# Mutations in a minibinder against a tetratricopeptide repeat protein

The target is a tetratricopeptide repeat protein from Pseudomonadota.

Target sequence: MPILLEQAEHIQPDAMSWFQLGAAYGDLGQSEQAIKSYEKALNLDPEYDLAMFNLGGVYWNRGSIVEALDIWRRAIERFPDHELTAKLQRDFPQFFPRDID

Starting binder sequence: SAEAAEIHRLLRRVVEILRSGDPALADELERLIDRLREAALRFRRDHPDPEEALPAGVDPDQILRFLDSLQAALENGRTGQVPANPFAAMFGVN

Predicted structure:
Amino acid sequence: MPILLEQAEHIQPDAMSWFQLGAAYGDLGQSEQAIKSYEKALNLDPEYDLAMFNLGGVYWNRGSIVEALDIWRRAIERFPDHELTAKLQRDFPQFFPRDID
Amino acid sequence: SAEAAEIHRLLRRVVEILRSGDPALADELERLIDRLREAALRFRRDHPDPEEALPAGVDPDQILRFLDSLQAALENGRTGQVPANPFAAMFGVN
């Protein structure tokens, strides 16, 4: 399925369209626009796992450490079996230890 | 061990400063990062068998990678210059 900034079957943006726009802004280093796009995706679909993880990545990459840690903690709690949860626990065990309880 | 305890103390302080977001602590944070990097390098040198390091709860290579990622993030925040988002590739953006 081709993924475009404007999806072929949807004239109005949905959560996936906002997610893809956030990723495109992130690839351009336009952090504020990426954040706004990912937030719109999460507003439309609060369970959009990749939008939560990538939002944390944009915050981290621009030096917004507190915001990154907060959103990633919430993502880990919501998606404990997600492969990106495991990756965060490997890369940042100081904040997200794997052996919980 | 005293080495592991020092590393854990430094990590706790780094995490505390990061969670505070207090810019007045930026110089202290930088010095802590330097001290922690030095302590991790000493620990790795003093414990060449990686299985010995794990019982102490210290993985010096992970700590060094964490410090590299953290320093890059803080540099981006200071300059306002954010490179193309390399984290998107790491987090499996489809």
């Amino acid at each position: 399925m081709p993924i475009l900034l404007e999806q072929a079957e949807h004239i109005q943006p949905d959560a996936m369209s906002w997610f893809q726009l956030g990723a495109a802004y992130g690839d351009l280093g336009q952090s504020e626009q990426a954040i706004k796009s990912y937030e719109k995706a999460l507003n439309l679909d609060p369970e959009y796992d990749l939008a939560m993880f990538n939002l944390g990545g944009v915050y981290w990459n621009r030096g917004s450490i507190v915001e990154a840690l907060d959103i990633w903690r919430r993502a880990i709690e919501r998606f404990p079996d997600h492969e990106l949860t495991a990756k965060l626990q490997r890369d940042f065990p100081q904040f997200f230890p794997r052996d919980i309880d | 061990s005293a080495e592991a305890a020092e590393i854990h103390r430094l990590l706790r302080r780094v995490v505390e400063i990061l969670r505070s977001g207090d810019p007045a602590l930026a110089d202290e944070l930088e010095r802590l990062i330097d001290r922690l990097r030095e302590a991790a390098l000493r620990f790795r040198r003093d414990h060449p068998d990686p299985e010995e390091a794990l019982p102490a709860g210290v993985d010096p290579d992970q700590i060094l990678r964490f410090l590299d990622s953290l320093q890059a993030a803080l540099e981006n925040g200071r300059t306002g210059q954010v490179p193309a988002n390399p984290f998107a590739a790491m987090f499996g953006v489809n």

All structures and outcomes here are computed predictions that no measurement has verified.

1. L11N replaces a leucine in the binder's first helix that rests against target Gln94. For this binder, the mutation is predicted to help binding, and the variant becomes the working design. Asn11 still meets Gln94, while binder Met90 loses its contact with target Lys87. A small amide may be a better neighbour for glutamine than leucine is, but no new hydrogen bond appears, and the contacts do not really account for the gain.

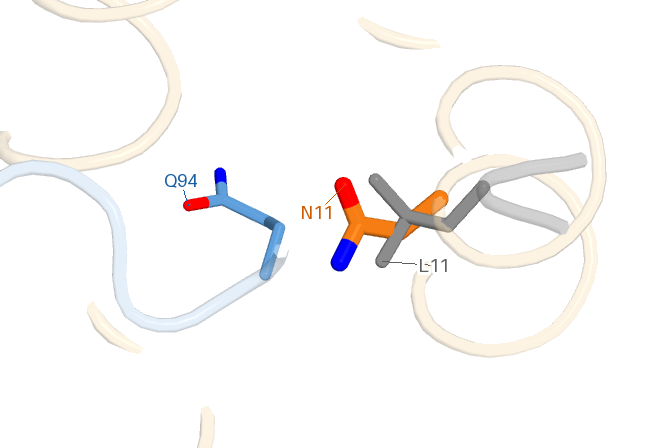
L11N beside target Gln94, with the old side chain in gray, the new one in orange and the target in blue. In every panel, a dashed line is a polar contact in that particular model; only those that persist from model to model count as bonds in the text.

2. L18Q changes a leucine further along the same helix, where it lies against target Ile65 and Phe95. In this variant, predicted recognition of the target is far poorer, so Leu18 stays. The binder can no longer be placed reliably on the target. The likely reason is that an amide set between two hydrophobic side chains gives up water without finding a hydrogen-bond partner.

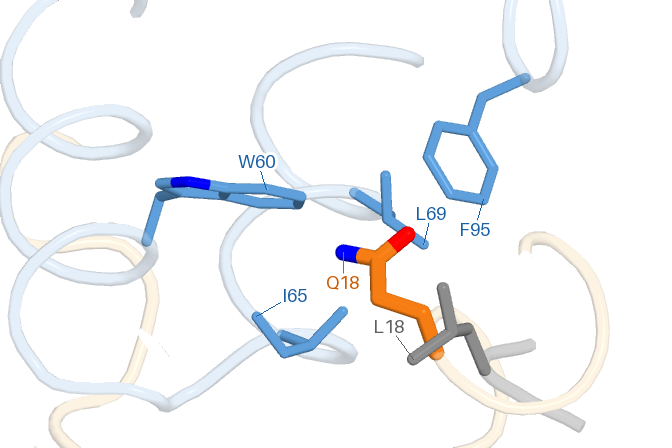
L18Q, laid onto the earlier design's pose, with target Trp60, Ile65, Leu69 and Phe95.

3. N11T exchanges the binder asparagine next to target Gln94 for threonine. It would seem that this leaves predicted affinity much lower, and the working design keeps Asn11. No dependable bound arrangement emerges, so there are no new contacts to inspect. Both residues are small and polar, which suggests that shape matters here, perhaps because threonine branches so close to the helix backbone.

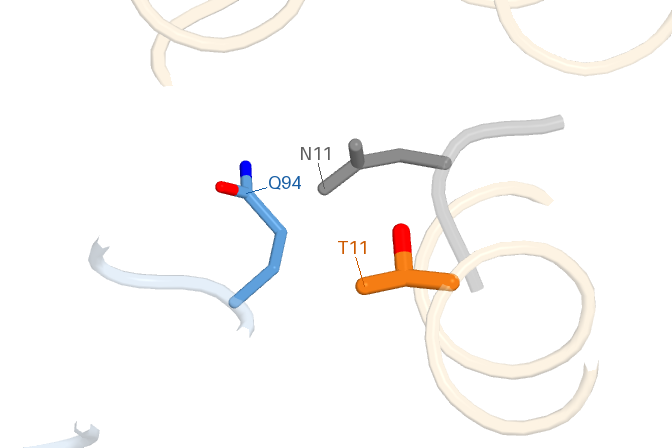
N11T, shown with target Gln94.

4. A73V enlarges an alanine in the binder's fourth helix that sits against target Trp60. Checked in silico, it looks like a major downgrade, and Ala73 is retained. The geometry of the complex becomes uncertain. Alanine probably lets the helix approach the indole ring closely, leaving no room for valine's two extra methyl groups.

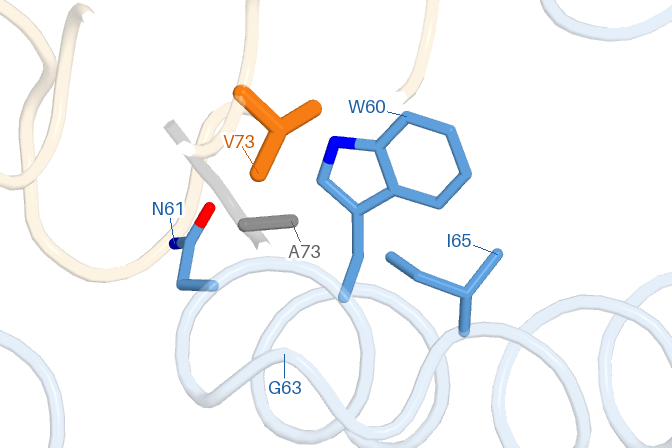
A73V among target Trp60, Asn61, Gly63 and Ile65.

5. L18F puts an aromatic ring in place of the binder leucine that contacts target Ile65 and Phe95. The short version is that much worse binding is expected, and the mutation is dropped. The variant has no convincing docked position. Since phenylalanine is also hydrophobic, the site presumably selects for size and shape too, and a broad, rigid ring may not fit where leucine does.

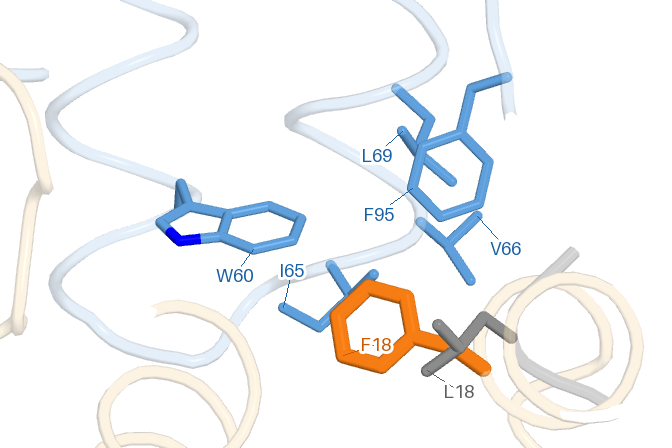
L18F, superimposed on the earlier design's pose, with target Trp60, Ile65, Val66, Leu69 and Phe95.

6. G77K adds a side chain to the binder's fourth helix, where glycine only grazes target Arg62 and Gly63. For binding to the target, the mutation is predicted to be beneficial, and the working design becomes L11N+G77K. Lys77 lies against Gly63 in a target loop, with no salt bridge evident. Its methylene groups may cover surface that glycine cannot reach, and replacing glycine may also steady the helix.

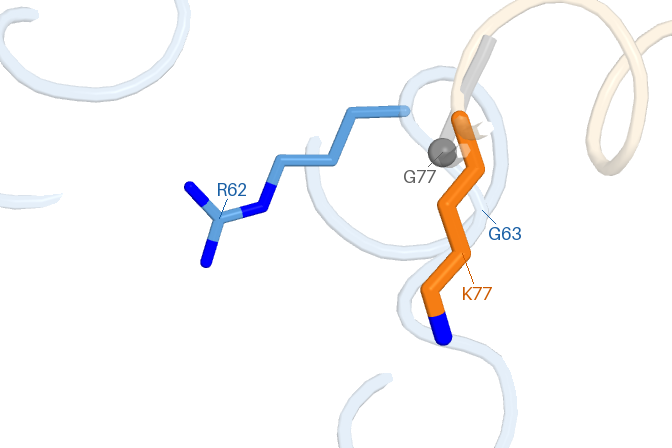
G77K next to target Arg62 and Gly63.

7. A73S adds a hydroxyl to the binder alanine facing target Trp60. For this binder, the mutation is computed to be roughly binding-neutral, and it is not carried forward. Ser73 keeps the Trp60 contact and hydrogen-bonds to the backbone of target Trp60 and Gly63. Serine is apparently small enough to fit where valine is not, but its new bonds may only repay the cost of taking the hydroxyl out of water.

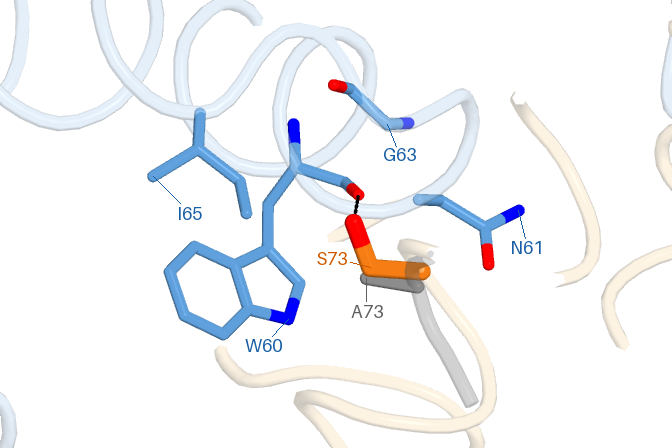
A73S with target Trp60, Asn61, Gly63 and Ile65.

8. N11L restores the starting leucine, replacing a binder asparagine that now makes only glancing contact with target Gln94. In this variant, modelled recognition of the target is poorer, so Asn11 remains. Leu11 makes fuller contact with Gln94, so the amount of contact does not explain the result. The preference for asparagine does agree with the first variant, and it holds with or without binder Lys77.

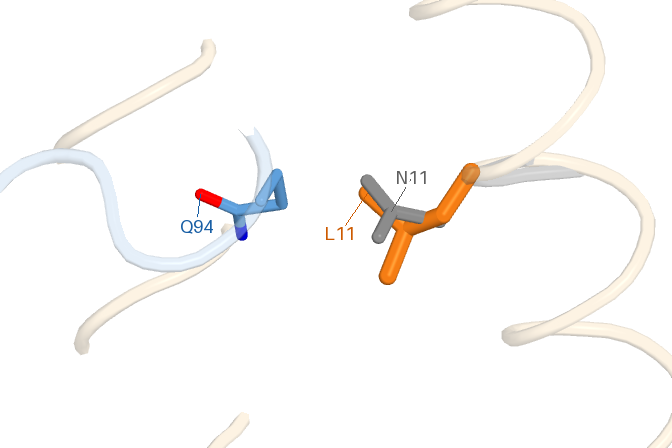
N11L alongside target Gln94.

9. R19D reverses a charge in the binder's first helix, where Arg19 hydrogen-bonds to the backbone of target Phe95 and lies near the like-charged target Arg73. The mutation would seem to leave computed affinity far lower, and Arg19 is kept. Asp19 does form a salt bridge with Arg73, but the backbone bond is gone. Arginine's reach and ability to donate hydrogen bonds are plausibly worth more here than a complementary charge.

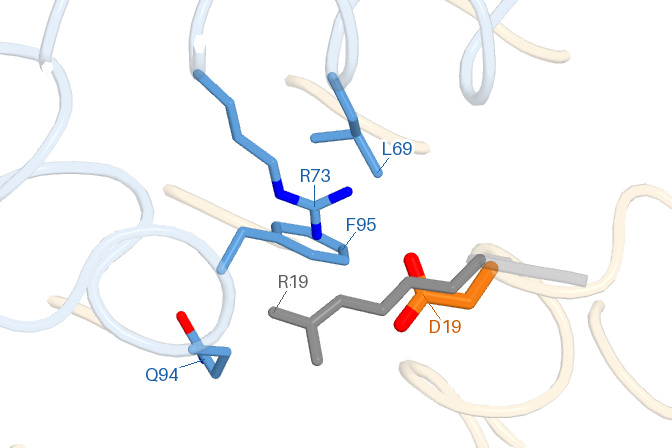
R19D with target Leu69, Arg73, Gln94 and Phe95.

10. L18H places histidine where the binder's leucine meets target Ile65 and Phe95. In silico, this looks like a severe downgrade, and the working design is unchanged. No trustworthy binding mode is found. Histidine is polar like glutamine and has a flat ring like phenylalanine, so all three replacements point to a patch that prefers an aliphatic side chain of leucine's shape.

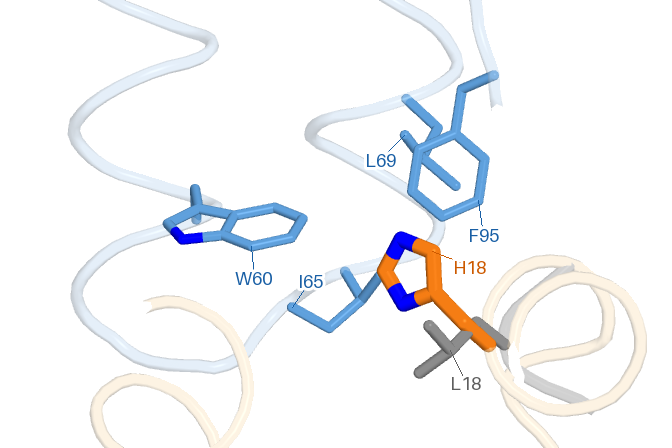
L18H, overlaid on the earlier design's pose, with target Trp60, Ile65, Leu69 and Phe95.

11. Q62L removes an amide from the binder's fourth helix, where Gln62 touches target Pro93 and hydrogen-bonds to target Gln94 and the backbone of Asp91. In short, the prediction is worse binding, and Gln62 stays. Leu62 rests against Asp91 and Pro93 but makes neither hydrogen bond, and binder Phe66 loses its contact with Gln94. The glutamine probably holds this stretch of the target in register in a way that nonpolar contact cannot.

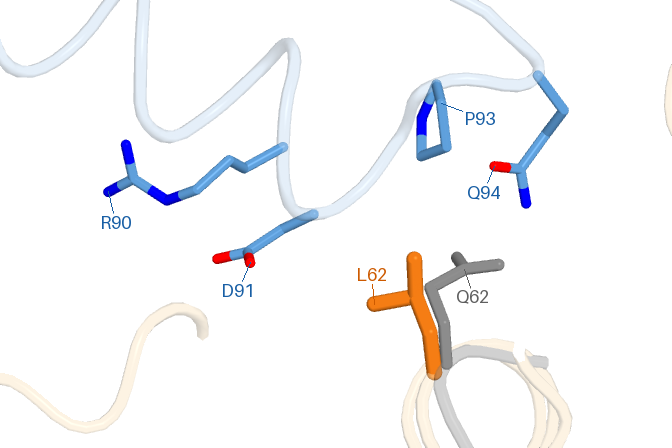
Q62L facing target Arg90, Asp91, Pro93 and Gln94.

12. L70F enlarges another residue of the binder's fourth helix that leans on target Trp60. For binding to the target, the mutation is predicted to be strongly detrimental, so Leu70 is retained. Phe70 keeps Trp60 and also reaches target Ile65, while binder Pro83, Pro86 and Phe87 gain contacts with target Asn61, Gly57 and Phe53, respectively. These additions do not explain the loss. They may reflect an interface that has to shift to accommodate the ring.

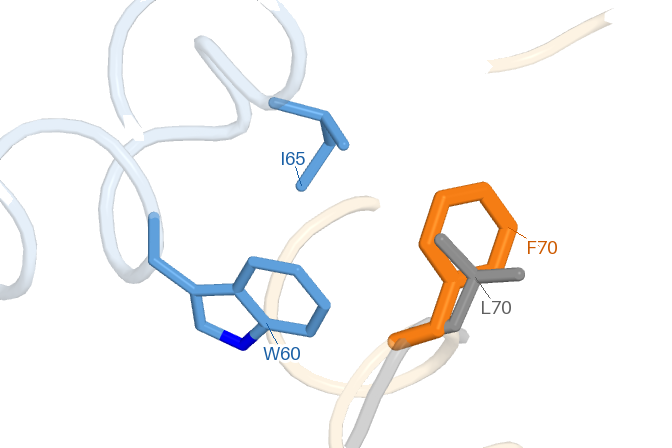
L70F beside target Trp60 and Ile65.

13. A73L puts a longer aliphatic side chain in place of the binder alanine against target Trp60. For this binder, the mutation is expected to hinder binding greatly, and it is set aside. The partners no longer have a well-defined arrangement. Leucine is comfortable in helices, so crowding is the simplest reading of this position: alanine and serine fit, whereas valine and leucine appear too large.

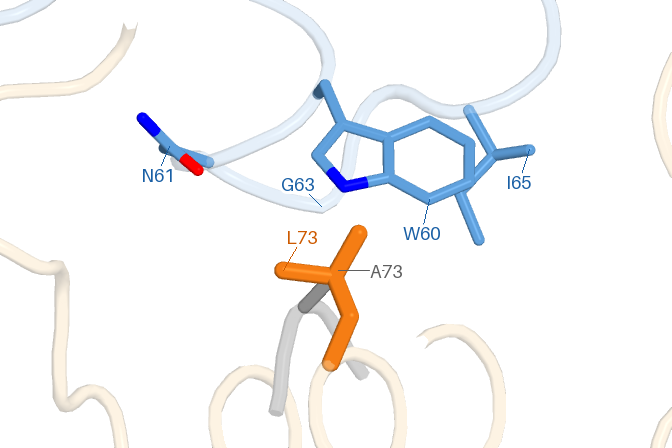
A73L among target Trp60, Asn61, Gly63 and Ile65.

14. F66L takes the ring from a residue in the binder's fourth helix that contacts target Trp60, Phe92, Gln94 and Phe95. In this variant, predicted recognition of the target is much poorer, and Phe66 stays. The complex is too uncertain for Leu66's contacts to be read. Phenylalanine probably bridges the target's tryptophan and the aromatic residues of its C-terminal loop, a space that leucine would fill incompletely.

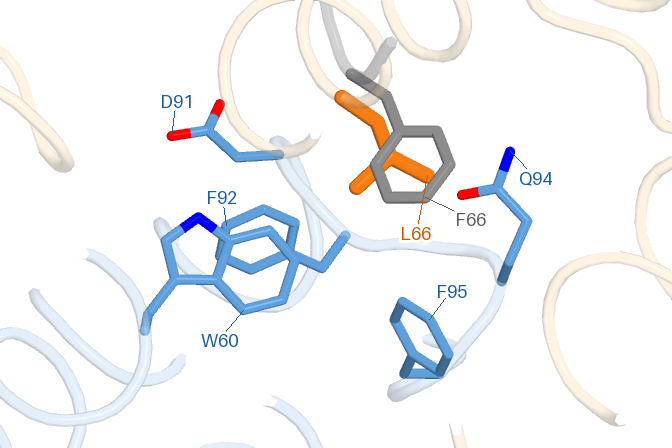
F66L with target Trp60, Asp91, Phe92, Gln94 and Phe95.

15. V93L alters the binder's C-terminal loop, at a valine that touches target Phe19 in the starting design but has no persistent partner in the working design. It would seem that this leaves predicted affinity higher, and the mutation joins the working design. Leu93 has no stable contact with the target either, so the contacts leave the gain unexplained. An indirect effect on how the tail settles is possible.

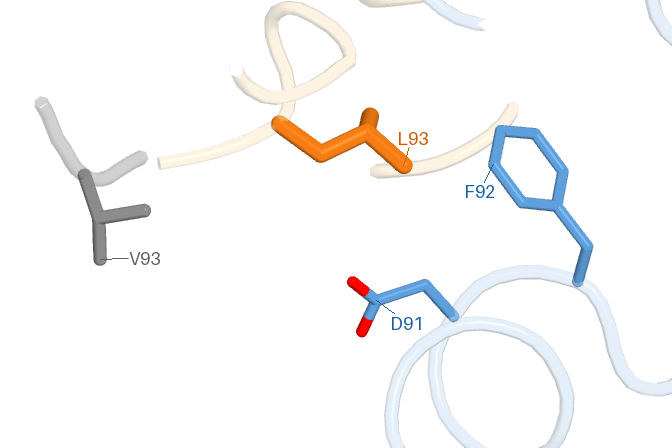
V93L, with the old binder laid onto the new pose, and target Asp91 and Phe92.

16. I63L swaps an isoleucine for its isomer at a position in the binder's fourth helix that makes no consistent contact with the target. Checked computationally, it looks like a downgrade, and Ile63 is kept. Leu63 does not engage the target either. The cause may lie in the binder's own packing next to Gln62, though the interface offers no direct evidence for that.

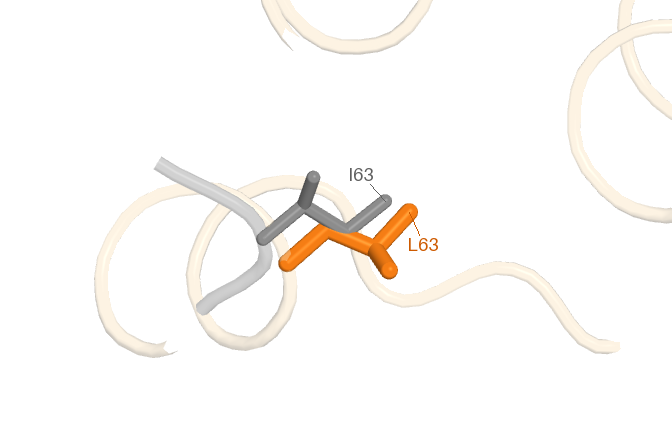
Close-up of I63L, with no target residue near enough to be drawn.

The best design overall is L11N+G77K+V93L. It is predicted to bind far better than the starting design, and its interface is modelled with confidence.

Final binder sequence: SAEAAEIHRLNRRVVEILRSGDPALADELERLIDRLREAALRFRRDHPDPEEALPAGVDPDQILRFLDSLQAALENKRTGQVPANPFAAMFGLN

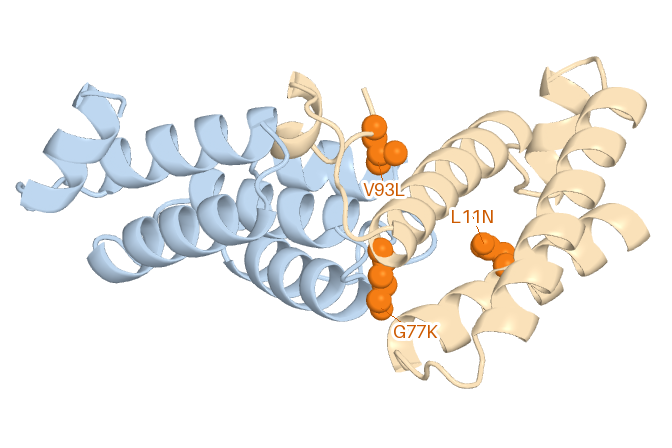
The whole final complex, with the target in pale blue, the binder in pale orange and the side chains of L11N+G77K+V93L as orange spheres.

The predictions favor a binder that fits closely around target Trp60 and the hydrophobic surface formed by Ile65, Phe92 and Phe95. The binder's fourth helix supplies much of that fit, with an aromatic ring at position 66, leucine at 70 and a side chain as small as alanine or serine at 73. From the first helix, binder Leu18 covers target Ile65 and Phe95, and none of its polar or aromatic replacements is tolerated.

Around this core, the predictions favor side chains that can hydrogen-bond to the target's backbone: binder Gln62 to target Asp91, and binder Arg19 to target Phe95. They also prefer lysine to glycine at binder position 77, beside target Gly63. Binder Asn11, Ile63 and Leu93 are preferred for reasons the contacts do not reveal. In the final model, binder Ser69, Asn76 and Asn85 hydrogen-bond to target Trp60, Asn61 and Asp27, respectively, and binder Phe91 nestles among target Gly57, Trp72, Leu84, Lys87 and Leu88, although no variant tests these positions.

The changes to avoid, on these predictions, are extra bulk at binder positions 18, 70 and 73, polarity at 18, threonine at 11, loss of the ring at 66, and loss of the hydrogen-bond donors at 19 and 62. A new salt bridge or a broader set of contacts does not by itself mean better predicted binding to this target.